Mutational analysis of a nanobody designed against ribonuclease VapC

The surface covered by the binder lay around the N terminus of the target, ribonuclease VapC from Nitrosomonadales, and took in neighboring loops, helix ends and a short stretch of strand. The binder was a 121-residue nanobody (VHH). All structures and binding effects described here were computed, and none has been checked by experiment.

Target sequence: MLLIDTDIIIDAGRGDVQAKEFLGQVAAQHILAISTITRLELLAGCRNLREWNLTQIAVRQFTELELTTEISRIAVTLFEHYRLSHGIALADGLIAATALSNGIPLVSKNQRHFRFIENLNLLPYPPTP

Starting nanobody: QVQLQESGGGLVQAGGSLRLSCTYSGQTSDINAFGWFRQAPGKERETVATIVVKNGNTQYADAVKGRFTISRDNAKDTVYLEMNSLKPEDTAVYYCASDTSSRGGKYKTNWGQGTQVTVSS

Co-folded model of the target and the binder:
């Protein structure tokens, strides 16, 4: 199972060829997941009912991993370790905590936002051969 | 390497039930999830159901929700797909898959050979 960060899904929705090809290639071959935070971030960016309905359809293609007590606790620990040293953002902390709690790798365009997190299995994007 | 072997496929009448089994073996310690996929003739392979190893969370395709159940028995090294209220449109080859990742960022999906399910009207 791969946890897909919000940024790749946003890029695909904006027509970015690399993001669309990546999601198309991995969707048939791998188990894809998102955090509930990713769904909320995508919905928060919607300007009208049409975008809202399209976003909800797109999100249903992923396994959604809900926030839990453990995810909440891990996110607090990540902030205690990394907020002052690396400026970890709220959404990134919760997404990283989701990957850590479920024991799955994270794929993100924003490698700099996650690569400092100890024990996080951060996969490269774009994929290296 | 992980080896996967599906069994329990066959011919069943519409409204009937089947239980598919997927036995896994080999280097299984890094498996993070299992999935059942299916491919009907002339169609692309699609996800049917998934289960996360660490916490047991499941997801289902809309077409099978409420009819199919994925489960895992780690004592038997087996993943199951219980298929109830079968329809002719459920006719496909069913594949078991395992996703593995290790420290160092290696990521791999392993596939079984598939088992045929045929639902007659």
């Amino acid at each position: 199972m791969l946890l897909i960060d919000t940024d790749i899904i946003i890029d695909a929705g904006r027509g970015d060829v690399q993001a669309k090809e990546f999601l198309g290639q991995v969707a048939a071959q791998h188990i894809l997941a998102i955090s509930t935070i990713t769904r909320l971030e995508l919905l928060a960016g919607c300007r009208n009912l049409r975008e809202w309905n399209l976003t909800q359809i797109a999100v249903r293609q992923f396994t959604e991993l809900e926030l839990t007590t453990e995810i909440s606790r891990i996110a607090v620990t990540l902030f205690e370790h990394y907020r002052l040293s690396h400026g970890i953002a709220l959404a990134d902390g919760l997404i990283a905590a989701t990957a850590l709690s479920n024991g799955i790798p994270l794929v993100s365009k924003n490698q700099r936002h996650f690569r400092f997190i100890e024990n996080l299995n951060l996969l490269p994007y774009p994929p290296t051969p | 390497q992980v080896q996967l072997q599906e069994s329990g496929g066959g011919l069943v009448q519409a409204g009937g039930s089947l239980r598919l089994s997927c036995t896994y073996s080999g280097q299984t310690s890094d498996i993070n999830a299992f999935g059942w996929f299916r491919q009907a003739p002339g169609k692309e392979r699609e996800t049917v159901a998934t289960i996360v190893v660490k916490n047991g969370n499941t997801q289902y395709a809309d077409a099978v929700k409420g009819r199919f159940t994925i489960s895992r028995d780690n004592a038997k090294d087996t993943v199951y797909l219980e298929m109830n209220s079968l329809k002719p449109e459920d006719t496909a080859v069913y594949y078991c898959a395992s996703d593995t990742s290790s420290r160092g960022g290696k990521y791999k999906t392993n596939w079984g050979q598939g088992t045929q399910v045929t639902v007659s009207s």

Residues were numbered sequentially along each chain, without an antibody numbering scheme. In the starting model, CDR1 lay against target M1 and I104, while CDR2 reached M1, F62, T63 and the helical stretch from L100 to N102. CDR3 met the target's N terminus, Q29 to I31, P105 and L123. The nanobody's framework residues F37 and W111 rested on target I31 and Q29, respectively. In each round, one nanobody mutation was compared with the baseline, meaning the best design up to that point.

In round 1, V to Y at position 52 in CDR2 was computed to be strongly unfavorable. The valine had packed against target M1, whereas the tyrosine variant could not be placed on the target with confidence. The aromatic ring may have been too large for the space beside M1, and valine was retained.

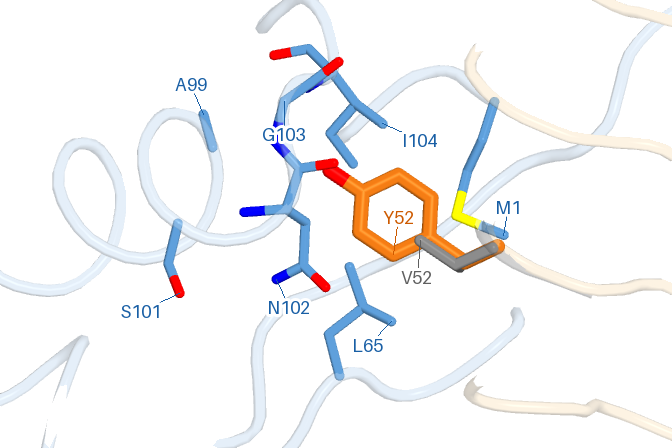
V to Y at position 52, overlaid on the earlier pose, with the old side chain in gray, the new one in orange and target residues including M1, L65 and N102 in blue. In every panel, a dashed line is a polar contact in that particular model; a bond that most other predictions lack is treated as absent in the text.

Round 2 introduced D to W at position 99 in CDR3, which was computed to be highly unfavorable. The aspartate had hydrogen-bonded to the backbone of target M1 and I31 and packed against those residues. With tryptophan, no reliable complex emerged. A bulky indole probably could not replace a small carboxylate accepting hydrogen bonds from the main chain.

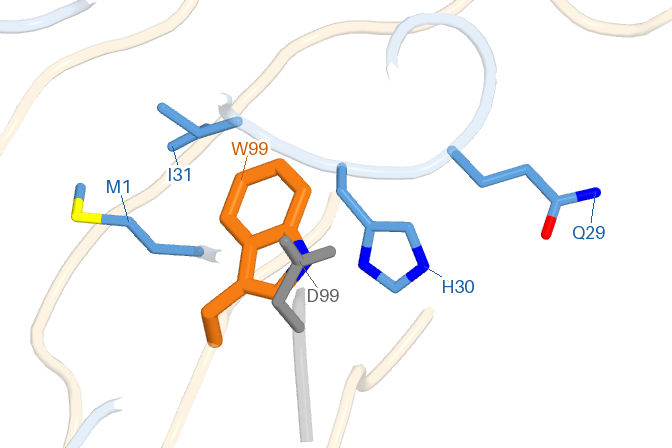
D to W at position 99, with target M1, Q29, H30 and I31.

In round 3, S to T at position 102 in CDR3 was computed to be strongly favorable, and it entered the baseline. Serine and threonine alike only grazed target N121, while elsewhere nanobody Q59 gained packing against target L65. The branched threonine might have steadied the loop, but the local contacts did not explain so large a gain.

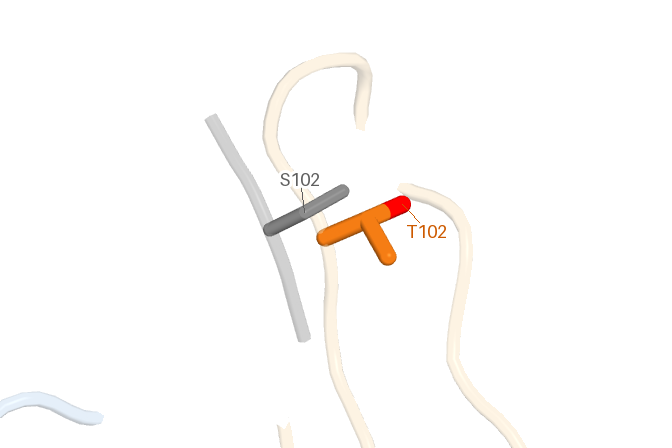
S to T at position 102, with no target residue near enough to be shown.

D to H at position 99, in round 4, was computed to be very unfavorable. The aspartate's hydrogen bonds to the backbone of target M1 and I31 gave way to a model with no dependable binding mode. Histidine is polar, but its larger size and lack of negative charge probably made it a poor substitute.

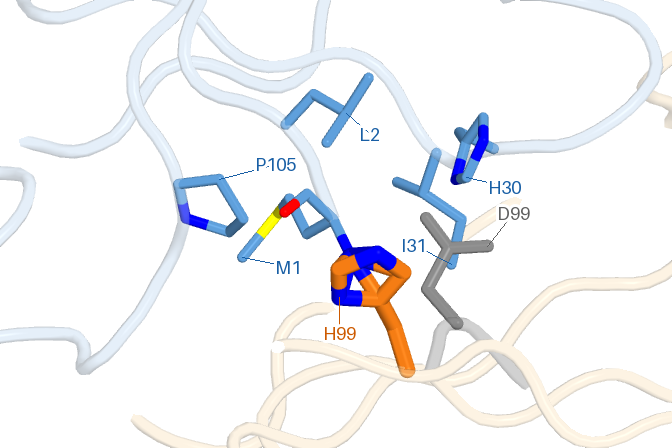
D to H at position 99, with target M1, L2, H30, I31 and P105.

Round 5 tested N to T at position 32 in CDR1, and the computed effect was strongly unfavorable. The asparagine had formed a hydrogen bond to the backbone of target M1 and rested against I104. The variant's placement was uncertain, possibly because the shorter, branched threonine could not span these partners.

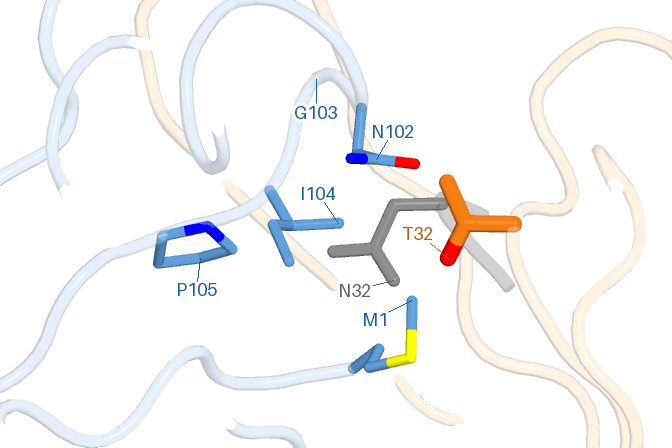
N to T at position 32, with target M1 and N102 to P105.

In round 6, N to M at position 32 was computed to be highly unfavorable. No trustworthy pose was obtained. Methionine could in principle pack against target I104, but it lacks the amide with which asparagine had bonded to the M1 backbone, a plausible reason for the loss.

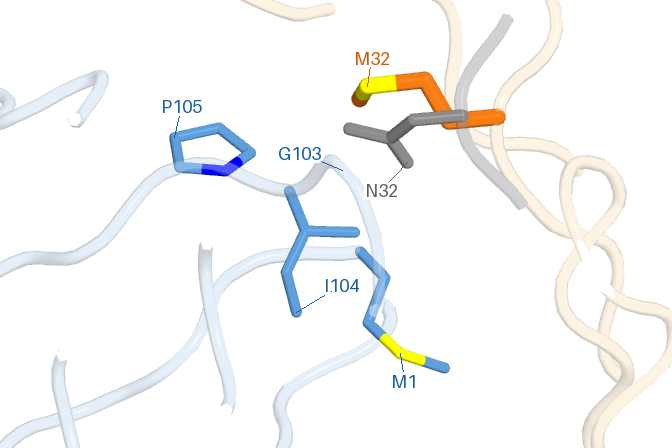
N to M at position 32, with target M1, G103, I104 and P105.

The mutation in round 7, G to N at position 105 in CDR3, was computed to be strongly unfavorable. Glycine had made no lasting target contact, while asparagine packed against target L123. Contacts also shifted in CDR2, where T50 gained a hydrogen bond to target T63, and K54 formed a salt bridge with target E70 and moved its backbone partner from target L100 to S101. Nanobody V52 lost its packing against target N102, and N55 lost its bond to the target S101 backbone. The loop may have depended on glycine's flexibility, and the new contacts did not compensate.

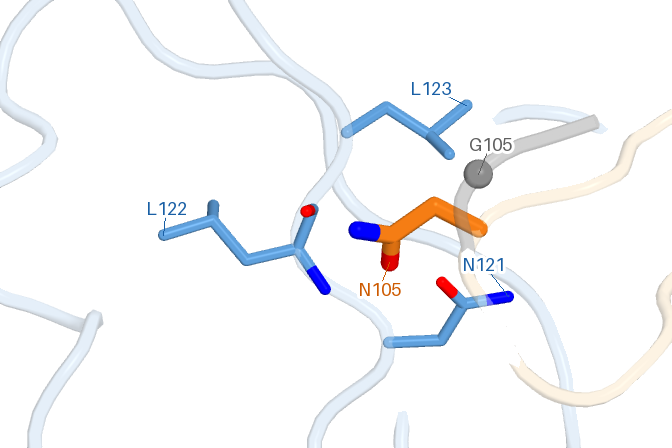
G to N at position 105, with target N121, L122 and L123.

For N to L at position 32, in round 8, the computed effect was very unfavorable. The variant found no convincing position on the target. Leucine is close to asparagine in size and shape, but its side chain cannot hydrogen-bond to the backbone of target M1, which suggested that filling the space was not enough.

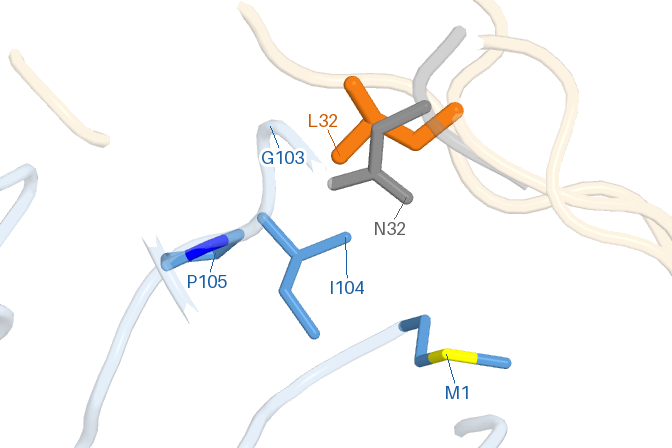
N to L at position 32, with target M1, G103, I104 and P105.

Round 9 brought S to K at position 101 in CDR3, which was computed to be unfavorable. The serine had sat against target P105, whereas lysine kept no consistent contact with the target. A long, charged chain seemed less suited than a small one to lying beside the proline ring, and serine stayed.

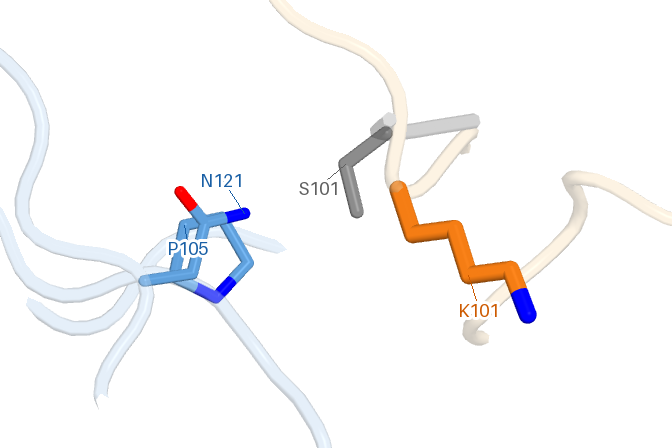
S to K at position 101, with target P105 and N121.

In round 10, K to Y at position 108 in CDR3 was computed to be essentially neutral. Lysine had no persistent target contact, and tyrosine merely brushed target H30, consistent with a side chain at the margin of the interface. The baseline kept its lysine.

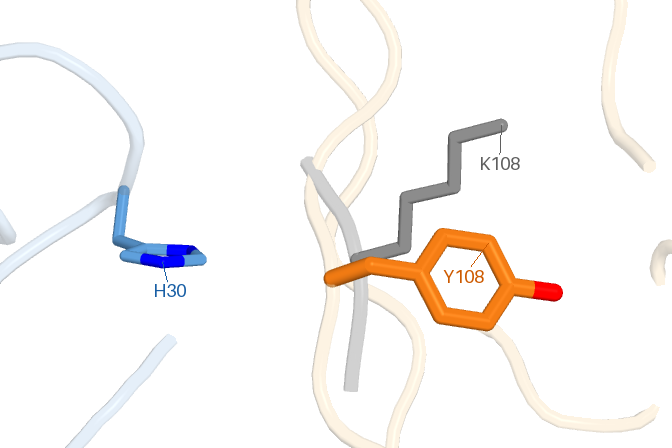
K to Y at position 108, with target H30.

T to A at position 109 in CDR3, in round 11, was computed to be favorable and was carried forward alongside T102. Threonine had packed against target Q29 and hydrogen-bonded to its backbone. Alanine instead bonded to that backbone through its own main chain, which requires no hydroxyl. Nanobody K108 gained packing against target Q29, while Y107 lost its packing against target L2 and H30. The smaller side chain may have let this end of CDR3 settle more comfortably against Q29.

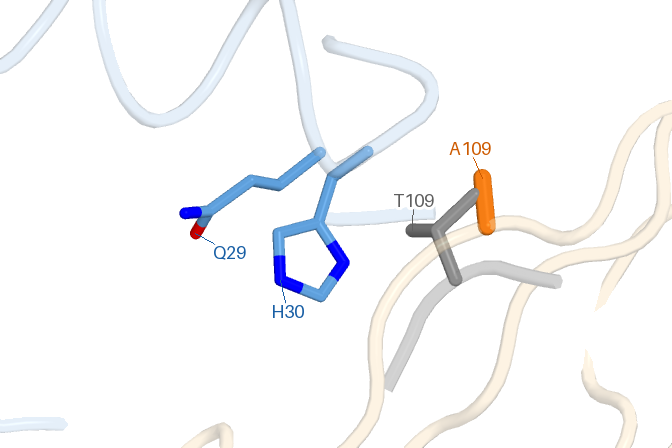
T to A at position 109, with target Q29 and H30.

Round 12 examined D to Q at position 99, which was computed to be strongly unfavorable. In the updated baseline, the aspartate hydrogen-bonded to target H30 as well as to the backbone of M1 and I31, and packed against each. The glutamine variant yielded no reliable pose. Its amide can form hydrogen bonds, so the added length, the lost charge or both were the likely cause.

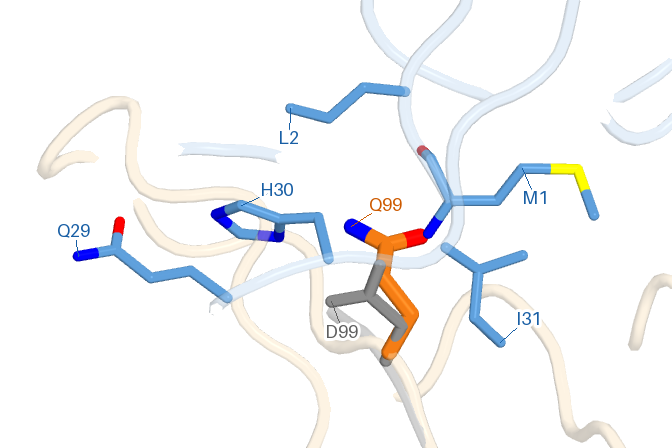
D to Q at position 99, overlaid on the earlier pose, with target M1, L2 and Q29 to I31.

In round 13, D to S at position 99 was computed to be unfavorable. Serine preserved the hydrogen bonds to the backbone of target M1 and I31 and the packing against I31, but lost the bond to H30 and the packing against M1 and H30. Nanobody T100 gained main-chain hydrogen bonds to target M1 and H30, and T50 gained packing against target I31. Its small size probably let serine fit where the larger replacements had not, though it engaged the site less fully than aspartate, which was retained.

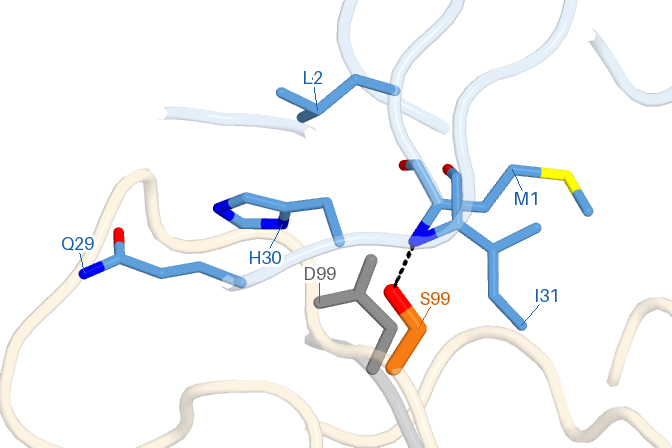
D to S at position 99, with target M1, L2 and Q29 to I31.

The computed effect of N to T at position 55 in CDR2, in round 14, was unfavorable. Asparagine had hydrogen-bonded to target N102 and to the backbone of target S101. Threonine still bonded to N102 and also packed against it, but gave up the backbone bond. Nanobody K54 gained packing against target S101, and Q59 lost its contact with target L65. The longer amide appeared better able to reach across this helix end, and asparagine was kept.

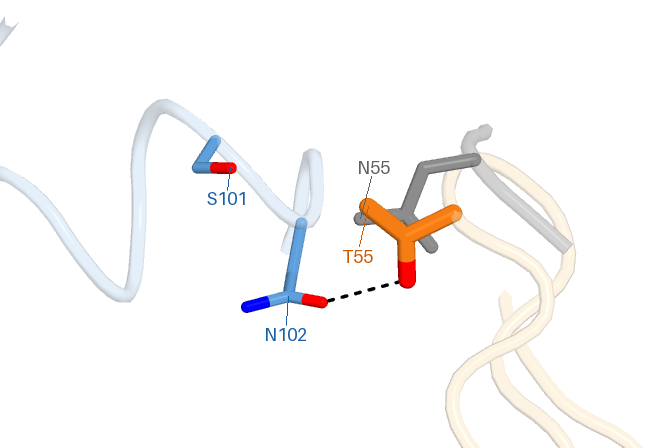
N to T at position 55, with target S101 and N102.

Round 15 applied N to T at position 32 to the baseline that now carried A109, and it was computed to be unfavorable. Threonine held the hydrogen bond to the backbone of target M1 but lost asparagine's packing against M1 and I104, suggesting that the bond alone was insufficient. The contacts did not show why the penalty was milder than in round 5.

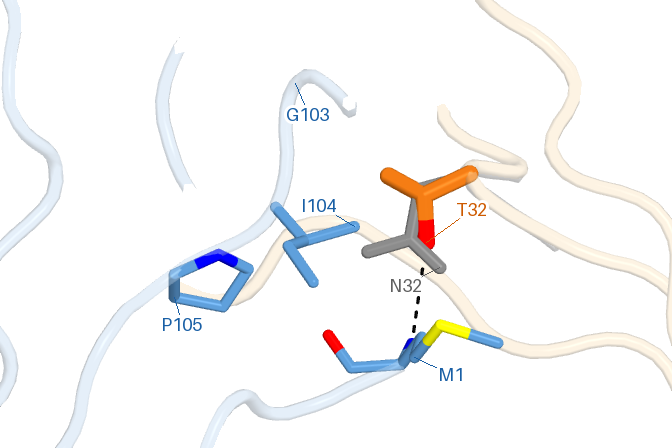
N to T at position 32, with target M1, G103, I104 and P105.

The best design overall was that of round 11, which combined S to T at position 102 with T to A at position 109. Its binding was computed to be far more favorable than that of the starting nanobody, and its interface was predicted with confidence.

Final nanobody: QVQLQESGGGLVQAGGSLRLSCTYSGQTSDINAFGWFRQAPGKERETVATIVVKNGNTQYADAVKGRFTISRDNAKDTVYLEMNSLKPEDTAVYYCASDTSTRGGKYKANWGQGTQVTVSS

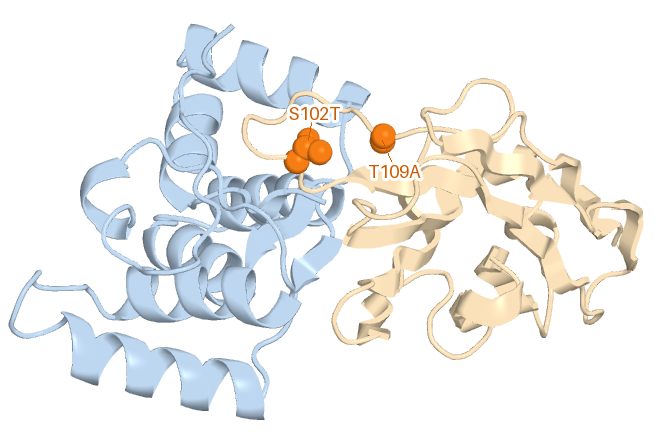
The final complex, with the target in pale blue, the nanobody in pale orange and the mutated side chains T102 and A109 as orange spheres.

Taken together, the predictions favored a binder that met the target's exposed backbone with compact polar side chains. Aspartate was preferred at nanobody position 99, against target M1, H30 and I31. Asparagine was preferred at position 32, where it combined a bond to target M1 with packing on I104, and at position 55, against target S101 and N102. Nanobody A33, T50 and V52 packed around target M1 and F37 against I31, although of these only position 52 was varied. In CDR3 the models favored small residues, namely S101, T102, G105 and A109, even where direct contact was minimal. They disfavored larger side chains at position 99 and, less severely, serine there, as well as nonpolar residues at 32, threonine at 32 or 55, tyrosine at 52, lysine at 101 and asparagine at 105.